Researcher: The target is an SMI1/KNR4 family protein from Gammaproteobacteria.

Target sequence: MKNSTNPIQSKWINNQLIGLDLVFEPSGLIRFIDIDFINNPKLIHSYQKEYFLSYKGETTFDNLLQNDDDLWSEIQINNKILIDDKYILFCGEGEMGSDGFIVKTDINNNILWFLYSTNSNPFVSIERKENIVYFQSTLNFHITLDLINNDIFILNQDIITK

Starting minibinder: RIPDEIRVGDERLRLVRDLGDAVEYRLDDGRRLLAIGARGLFDPRRRRSVLFILYDDDGNRIYEGRDRKPDPEDALERVLRRARALRRVEEIRQ

In silico complex, binder last:
Amino acid sequence: MKNSTNPIQSKWINNQLIGLDLVFEPSGLIRFIDIDFINNPKLIHSYQKEYFLSYKGETTFDNLLQNDDDLWSEIQINNKILIDDKYILFCGEGEMGSDGFIVKTDINNNILWFLYSTNSNPFVSIERKENIVYFQSTLNFHITLDLINNDIFILNQDIITK
Amino acid sequence: RIPDEIRVGDERLRLVRDLGDAVEYRLDDGRRLLAIGARGLFDPRRRRSVLFILYDDDGNRIYEGRDRKPDPEDALERVLRRARALRRVEEIRQ
């Protein structure tokens, strides 16, 4: 029986990821996500959106995968950083202009974890503070990644104070 | 000029509504695809970007994405590929 992560690694090396709203873990677990927004009601003259992340169920890669070419999205890496000589973090965009992704690999470029969103817009910069890494979307928010447990959150940027 | 029918691979898109710079197509599986900025797909003086919104059989929005390279075959192929993948996810969740 094949390792469920083999197709992911092969596609990653060829600049492809699963182009759906999800988080992939190396166990083969897939968690469906949604990154969505509301208009900020506190700002009378603002068109600023408030983004949030929600989880929409889960499956496994084996259950999702059938000999199906429709899953895969071409990607472009926009930035990367090396973490503690142990991990590489990548961010970028997919084949649709609203797509964004984040990938965590070991130092040999083997995928450990990734997030793909069809509506986050591209992620363009990566900044680390202690054990938290911030991925800047071209929209007005970050995704934060906890390096220890891979927990993620959305951090909105308040344009009134800036 | 907005075509009444477009073929992309084995998929046929049938025009349901022409709203000027927005058009709605019906997919073979009954879902609807709205293309906003549709002149960018078909006019040689074209806009560079088209917003696609996909609705399920019940009229719920299930996908929204902007394509910044509005060549009709490429843009429609990309969104239809994603539409098929989303149908697959829907089947898994049942």
């Amino acid at each position: 029986m094949k390792n469920s992560t083999n197709p992911i690694q092969s596609k990653w090396i060829n600049n492809q990821l699963i182009g759906l709203d999800l988080v992939f873990e190396p166990s083969g677990l897939i968690r469906f996500i949604d990154i969505d927004f509301i208009n900020n009601p506190k700002l009378i003259h603002s068109y600023q959106k408030e983004y949030f992340l929600s989880y929409k169920g889960e499956t496994t890669f084996d259950n999702l995968l059938q000999n199906d070419d429709d899953l895969w999205s071409e990607i472009q890496i926009n930035n990367k950083i090396l973490i503690d000589d142990k991990y590489i973090l990548f961010c970028g965009e997919g084949e649709m202009g609203s797509d964004g992704f984040i990938v965590k690999t070991d130092i040999n470029n083997n995928i450990l974890w990734f997030l793909y969103s069809t509506n986050s817009n591209p992620f363009v910069s990566i900044e680390r503070k202690e054990n938290i890494v911030y991925f800047q979307s071209t929209l007005n928010f970050h995704i934060t990644l906890d390096l220890i447990n891979n927990d993620i959150f959305i951090l909105n940027q308040d344009i009134i104070t800036k | 000029r907005i075509p009444d029918e477009i073929r992309v691979g084995d998929e046929r898109l049938r025009l349901v509504r022409d709203l000027g710079d927005a058009v709605e197509y019906r997919l073979d599986d009954g879902r609807r695809l709205l293309a906003i900025g549709a002149r960018g797909l078909f006019d040689p003086r074209r806009r560079r970007s088209v917003l696609f919104i996909l609705y399920d059989d019940d009229g719920n929005r299930i996908y929204e994405g902007r394509d910044r390279k509005p060549d009709p075959e490429d843009a429609l192929e990309r969104v239809l590929r994603r539409a098929r993948a989303l149908r697959r996810v829907e089947e898994i969740r049942q």

Modeller: None of these binders has been made or tested, so all structures and binding effects are predictions.

Researcher: The first round combines Phe52Tyr, Asp74Ala, Leu80Phe and Arg93Lys in the binder. What happens?

Modeller: Predicted binding is stronger, and all four mutations carry forward. Binder positions 74 and 80, in helix 2, make no lasting target contact before or after. Tyr52, in strand 5, only grazes target Met96, where phenylalanine rested against it. In its loop, Lys93 keeps arginine's contact with target Phe32 and hydrogen bond to the target's Lys56 backbone. Binder Arg78 gains a hydrogen bond to the target's Glu95 backbone, but no single mutation can take the credit.

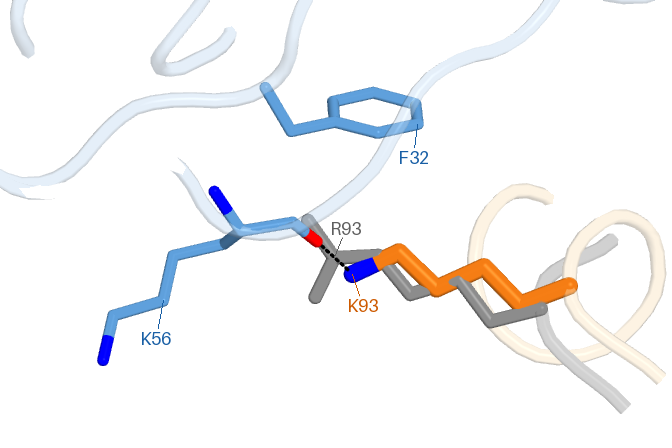
Arg93Lys beside target Phe32 and Lys56, with the old side chain gray, the new one orange and target residues blue. Only one of the repeated predictions is pictured each time, with dashes for its possible hydrogen bonds; the text goes by what most predictions agree on, which may be fewer bonds.

Researcher: What about Arg78Asp, in helix 2?

Modeller: It is far less likely to bind than the best design so far, by the model. Arginine lies against target Glu95 and Met96 and bonds to the Glu95 backbone. Aspartate loses that bond and the methionine contact, and its negative charge sits near Glu95, which probably repels it.

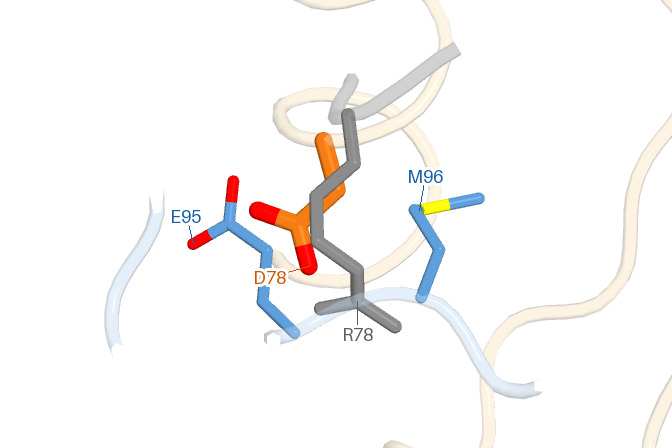
Arg78Asp with target Glu95 and Met96.

Researcher: And Arg82Asn, further along that helix?

Modeller: Predicted binding is much weaker. Arginine forms a salt bridge with target Asp99, hydrogen-bonds to the target's Gly19 backbone and touches target Thr118. The variant has no reliable placement on the target, so I can only infer that asparagine is too short to span this site.

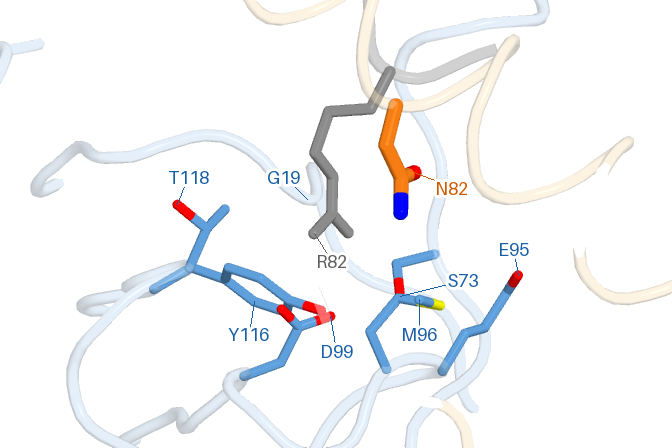
Arg82Asn with surrounding target residues, including Gly19, Asp99 and Thr118.

Researcher: How does Gly65Ile, in strand 6, fare?

Modeller: The model makes it much less likely to bind. Glycine just brushes target Met96 and Ser98. Isoleucine presses against Met96, but binder Arg66 loses its backbone hydrogen bond to Ser98, and binder Arg78 and Lys93 lose their bonds to the target backbone. The added bulk may keep the strand from lying close to this target loop.

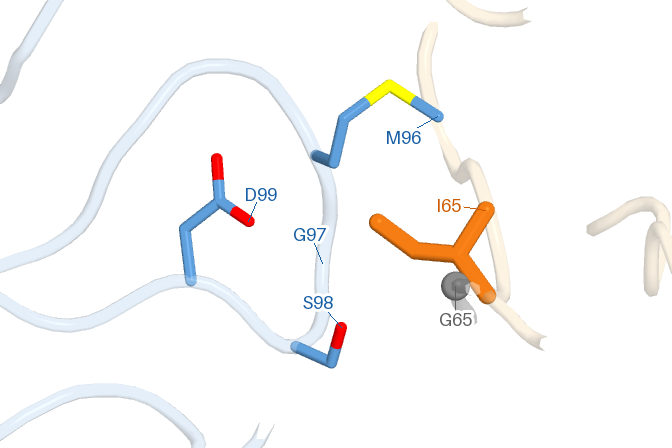
Gly65Ile beside the target stretch from Met96 to Asp99.

Researcher: What does Arg84Ile do in helix 2?

Modeller: It greatly weakens predicted binding. Arginine rests against target Asp70 and forms a salt bridge with it, whereas the variant finds no dependable binding position. Isoleucine cannot pair with a carboxylate, which plausibly accounts for the loss.

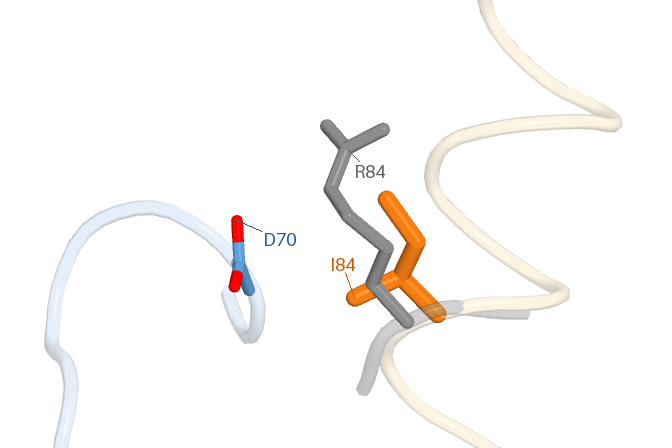
Arg84Ile with target Asp70.

Researcher: Next is Val89Glu, in the same helix.

Modeller: Binding is predicted to be far weaker. Valine sits against target Phe32. Glutamate keeps that contact and also reaches target Leu20, but brings a negative charge close to target Asp21. A charged group beside nonpolar residues and another acid is probably a poor fit, despite the added contact.

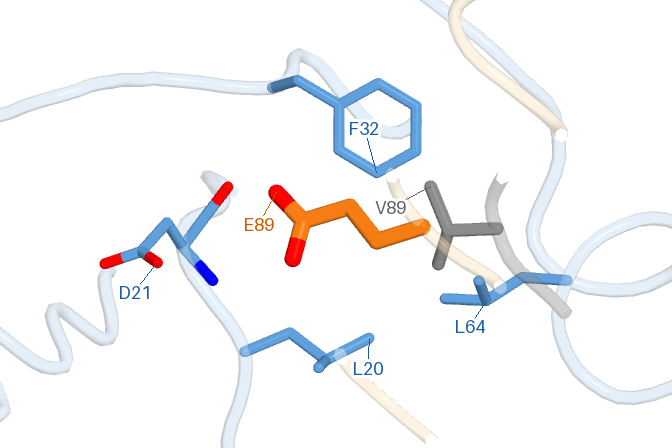
Val89Glu among target Leu20, Asp21, Phe32 and Leu64.

Researcher: Back at binder position 84, what about Arg84Lys?

Modeller: This variant is less likely to bind, by the model, though the drop is smaller than with isoleucine. Lysine keeps both the contact and the salt bridge with target Asp70. Further away, binder Ile92 leaves target Asn63, and binder Lys93 loses its bond to the target's Lys56 backbone. Arginine's broader charged group may hold the helix better, but the local contacts don't explain the difference.

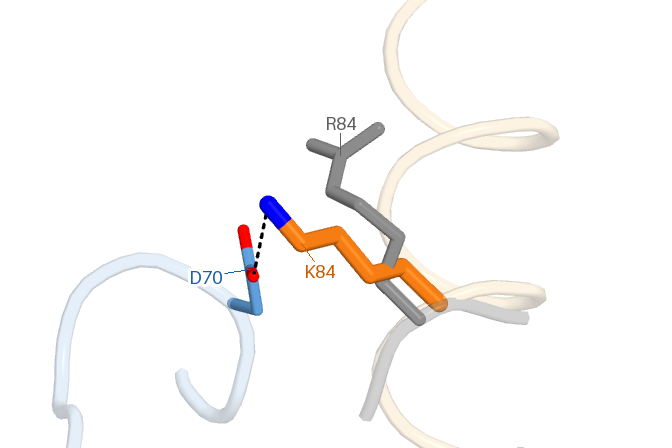
Arg84Lys with target Asp70.

Researcher: And Arg78His?

Modeller: Predicted binding weakens, though less than with aspartate. Histidine still lies against target Glu95 and Met96, and a hydrogen bond to Glu95 replaces arginine's bond to that residue's backbone. Binder Arg82 loses touch with target Thr118. The order of arginine, then mostly neutral histidine, then aspartate suggests that this acidic neighbourhood prefers positive charge.

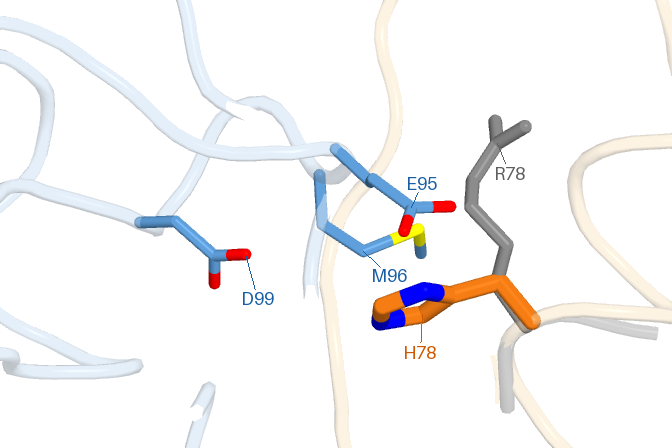
Arg78His with target Glu95, Met96 and Asp99.

Researcher: What comes of Arg17Glu, Ile36Ser, Tyr63Phe and Lys69Leu together?

Modeller: The combination is far less likely to bind, by the model. Binder positions 17 and 36, in strands, and 69, in a loop, have no persistent target contact in either version. In strand 6, Phe63 sits more firmly against target Met96 than tyrosine did, while binder Ile92 leaves target Asn63. These contacts hardly explain the drop. The binder's own fold might suffer, but no mutation can be singled out.

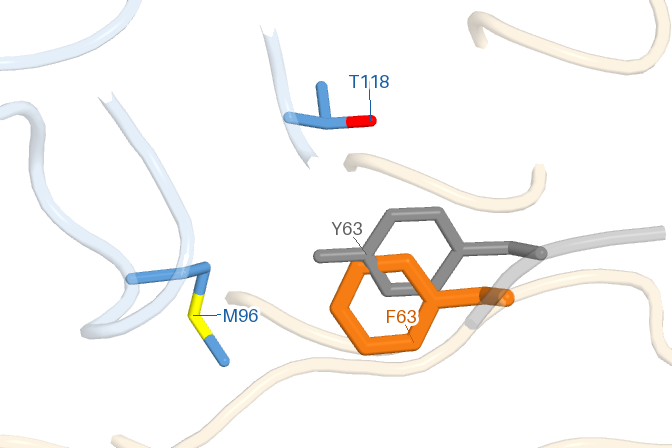
Tyr63Phe with target Met96 and Thr118.

Researcher: Now take Tyr63Phe with Arg82Asp, Arg84Ala and Arg88Ala.

Modeller: Predicted binding falls steeply, and the model cannot place this binder with confidence. Binder Tyr63 only skimmed target Met96, but the helix 2 arginines formed salt bridges: Arg82 with target Asp99, Arg84 with target Asp70 and Arg88 with target Asp68. Removing them and adding an acid probably spoils the charge match, although their separate effects are unknown.

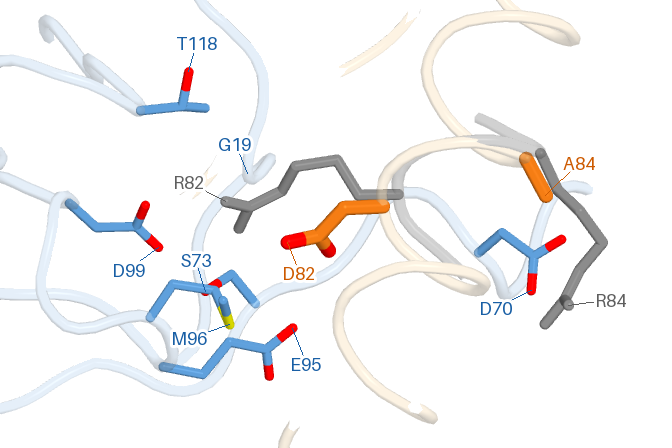
Arg82Asp and Arg84Ala overlaid on the earlier design's pose, near target residues including Asp70, Asp99 and Thr118.

Researcher: How about Arg82Tyr alone?

Modeller: By the model, it is more likely to bind, and it becomes the best design so far. Tyrosine gives up arginine's salt bridge with target Asp99 and bond to the target's Gly19 backbone. Instead it lies against target Leu20 and Thr118 and hydrogen-bonds to target Asp21. Binder Glu64 gains a backbone hydrogen bond to target Asn119, and binder Arg66 bonds to target Asn121, though binder Arg78 loses its bond to target Glu95.

So positive charge is not required at position 82. Given the asparagine result, the site seems to suit a large side chain with a polar tip, able to cover nonpolar surface and still reach a bonding partner.

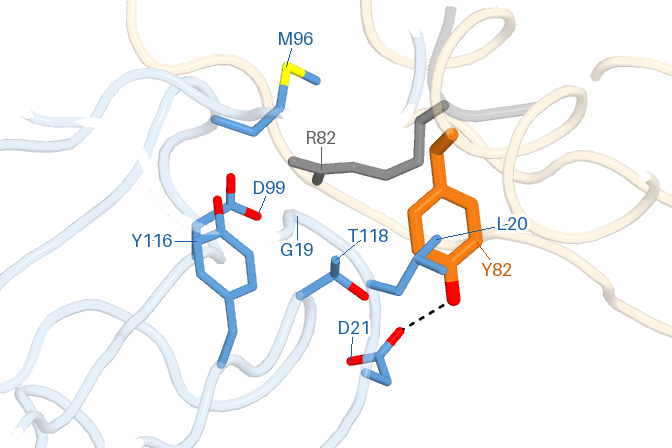
Arg82Tyr with target residues including Leu20, Asp21, Asp99 and Thr118.

Researcher: With Tyr82 carried forward, what does Ile92Phe do, late in helix 2?

Modeller: It makes predicted binding much weaker. Isoleucine rests against target Asn63, while the phenylalanine variant has no trustworthy pose. The rigid ring may be too bulky here, but there are no new contacts to confirm that.

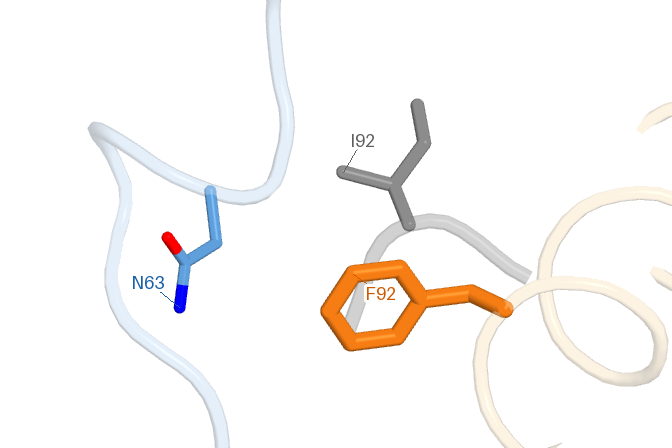
Ile92Phe overlaid on the earlier design's pose, beside target Asn63.

Researcher: And Lys93Asp, in the loop just after it?

Modeller: That binder is much less likely to bind, by the model, and has no convincing placement. In the best design so far, lysine only grazes target Glu58, so lost contact explains little. Reversing the charge near that glutamate may introduce repulsion.

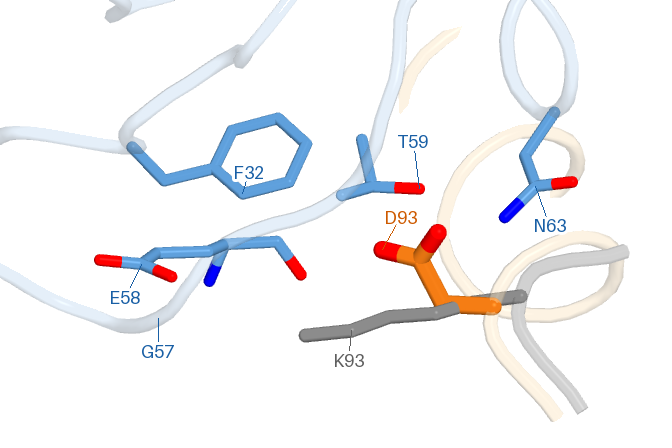
Lys93Asp overlaid on the earlier design's pose, near target residues including Phe32, Glu58 and Asn63.

Researcher: What happens with Tyr82Ile?

Modeller: Predicted binding is far weaker, with no reliable pose. Tyrosine covers target Leu20 and Thr118 and bonds to target Asp21. Isoleucine is shorter and has no polar tip, so being hydrophobic is apparently not enough. That fits the preference for tyrosine or arginine over asparagine.

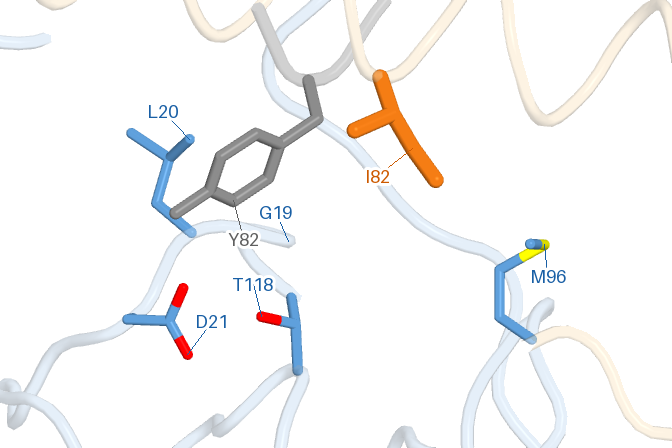
Tyr82Ile overlaid on the earlier design's pose, with target residues including Leu20, Asp21 and Thr118.

Researcher: Suppose Gly65Val, Tyr82Arg, Leu86Phe and Lys93Arg come together.

Modeller: The model rates that design far less likely to bind. Binder Arg82 and Arg93 recover their starting contacts, at the cost of tyrosine's bond to target Asp21. In helix 2, Phe86 lies against target Leu20 and Thr118, where leucine only brushed Leu20. Binder Val65 presses on target Met96, while binder Glu64 and Arg66 lose their backbone bonds to target Asn119 and Ser98. That echoes Gly65Ile and suggests crowding of the strand, but the round also undoes the favorable Arg82Tyr, so the cause is not isolated.

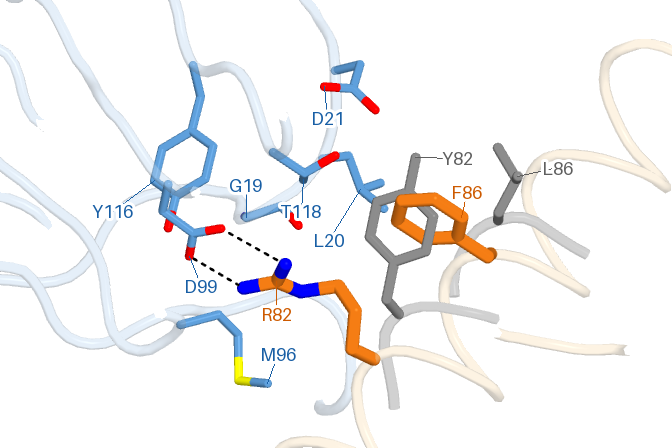
Tyr82Arg and Leu86Phe with target residues including Leu20, Asp21, Asp99 and Thr118.

Researcher: What about Arg81Val, in helix 2?

Modeller: Predicted binding drops sharply. Arginine lies against target Asp70 and forms a salt bridge with target Glu95, and the valine variant cannot be placed with any certainty. A short, uncharged side chain presumably cannot link these acidic parts of the target.

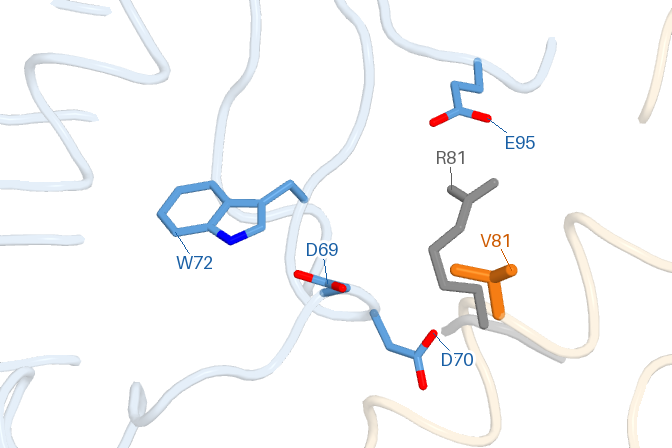
Arg81Val overlaid on the earlier design's pose, with target Asp69, Asp70, Trp72 and Glu95.

Researcher: And Lys69Arg, in the loop after strand 6?

Modeller: The design is more likely to bind, by the model, so the mutation stays. Neither side chain makes a lasting target contact. Elsewhere, binder Arg81 gains a hydrogen bond to the target's Trp72 backbone, and binder Arg88 loses a salt bridge with target Asp70. The effect may be indirect, and the contacts do not clearly explain it.

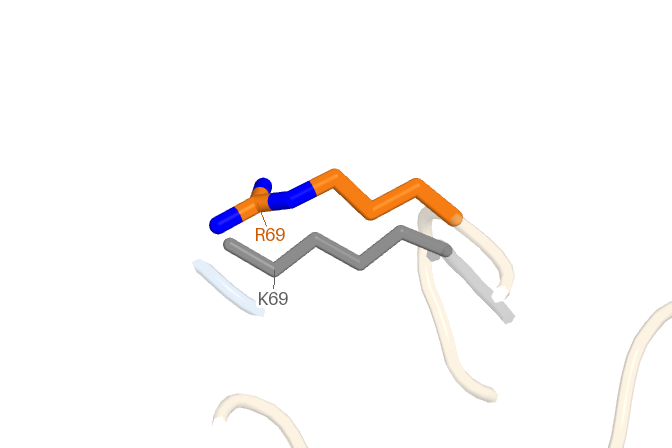
Lys69Arg, with no target residue close enough to be drawn.

Researcher: Which design is best overall?

Modeller: The one carrying Phe52Tyr, Lys69Arg, Asp74Ala, Leu80Phe, Arg82Tyr and Arg93Lys. Its predicted binding is far stronger than the starting design's, and its interface is modelled with confidence.

Final sequence: RIPDEIRVGDERLRLVRDLGDAVEYRLDDGRRLLAIGARGLFDPRRRRSVLYILYDDDGNRIYEGRDRRPDPEAALERVFRYARALRRVEEIKQ

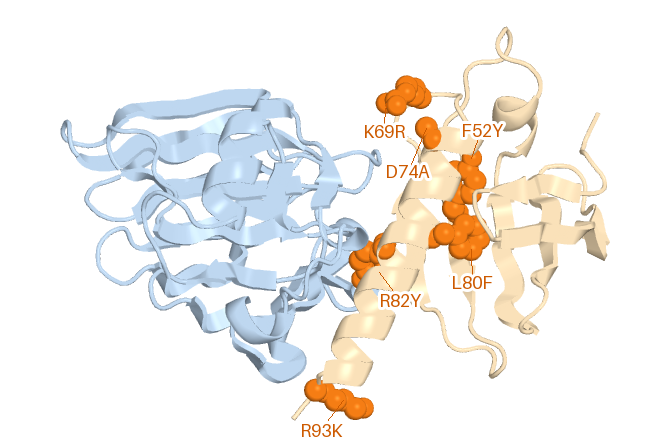
The whole final complex, with the target pale blue, the binder pale orange and side chains that differ from the start as orange spheres.

Researcher: So what does this target want from a binder?

Modeller: The predictions favor a helix that presents arginines to the target's acidic surface. In the final model, binder Arg78 pairs with target Asp99, Arg81 with target Glu95 and Arg84 with target Asp70, and every replacement tried for them weakens predicted binding. Binder position 82 does best with tyrosine, which covers target Leu20 and Thr118 and bonds to target Asp21. Further along the binder, modest nonpolar side chains are preferred: Val89 against target Phe32 and Ile92 against target Asn63.

The predictions also favor glycine at binder position 65, probably because it lets the neighbouring backbone bond to target Gly97, Ser98 and Asn119. Binder Tyr52 rests on target Met96, and binder Arg68 pairs with target Glu93, though neither is examined alone. Arginine is preferred to lysine at binder position 69, for unclear reasons.

The changes to avoid, by these predictions, are acids at binder positions 78, 89 and 93, short side chains at 81, 82 and 84, and extra bulk at 65 and 92.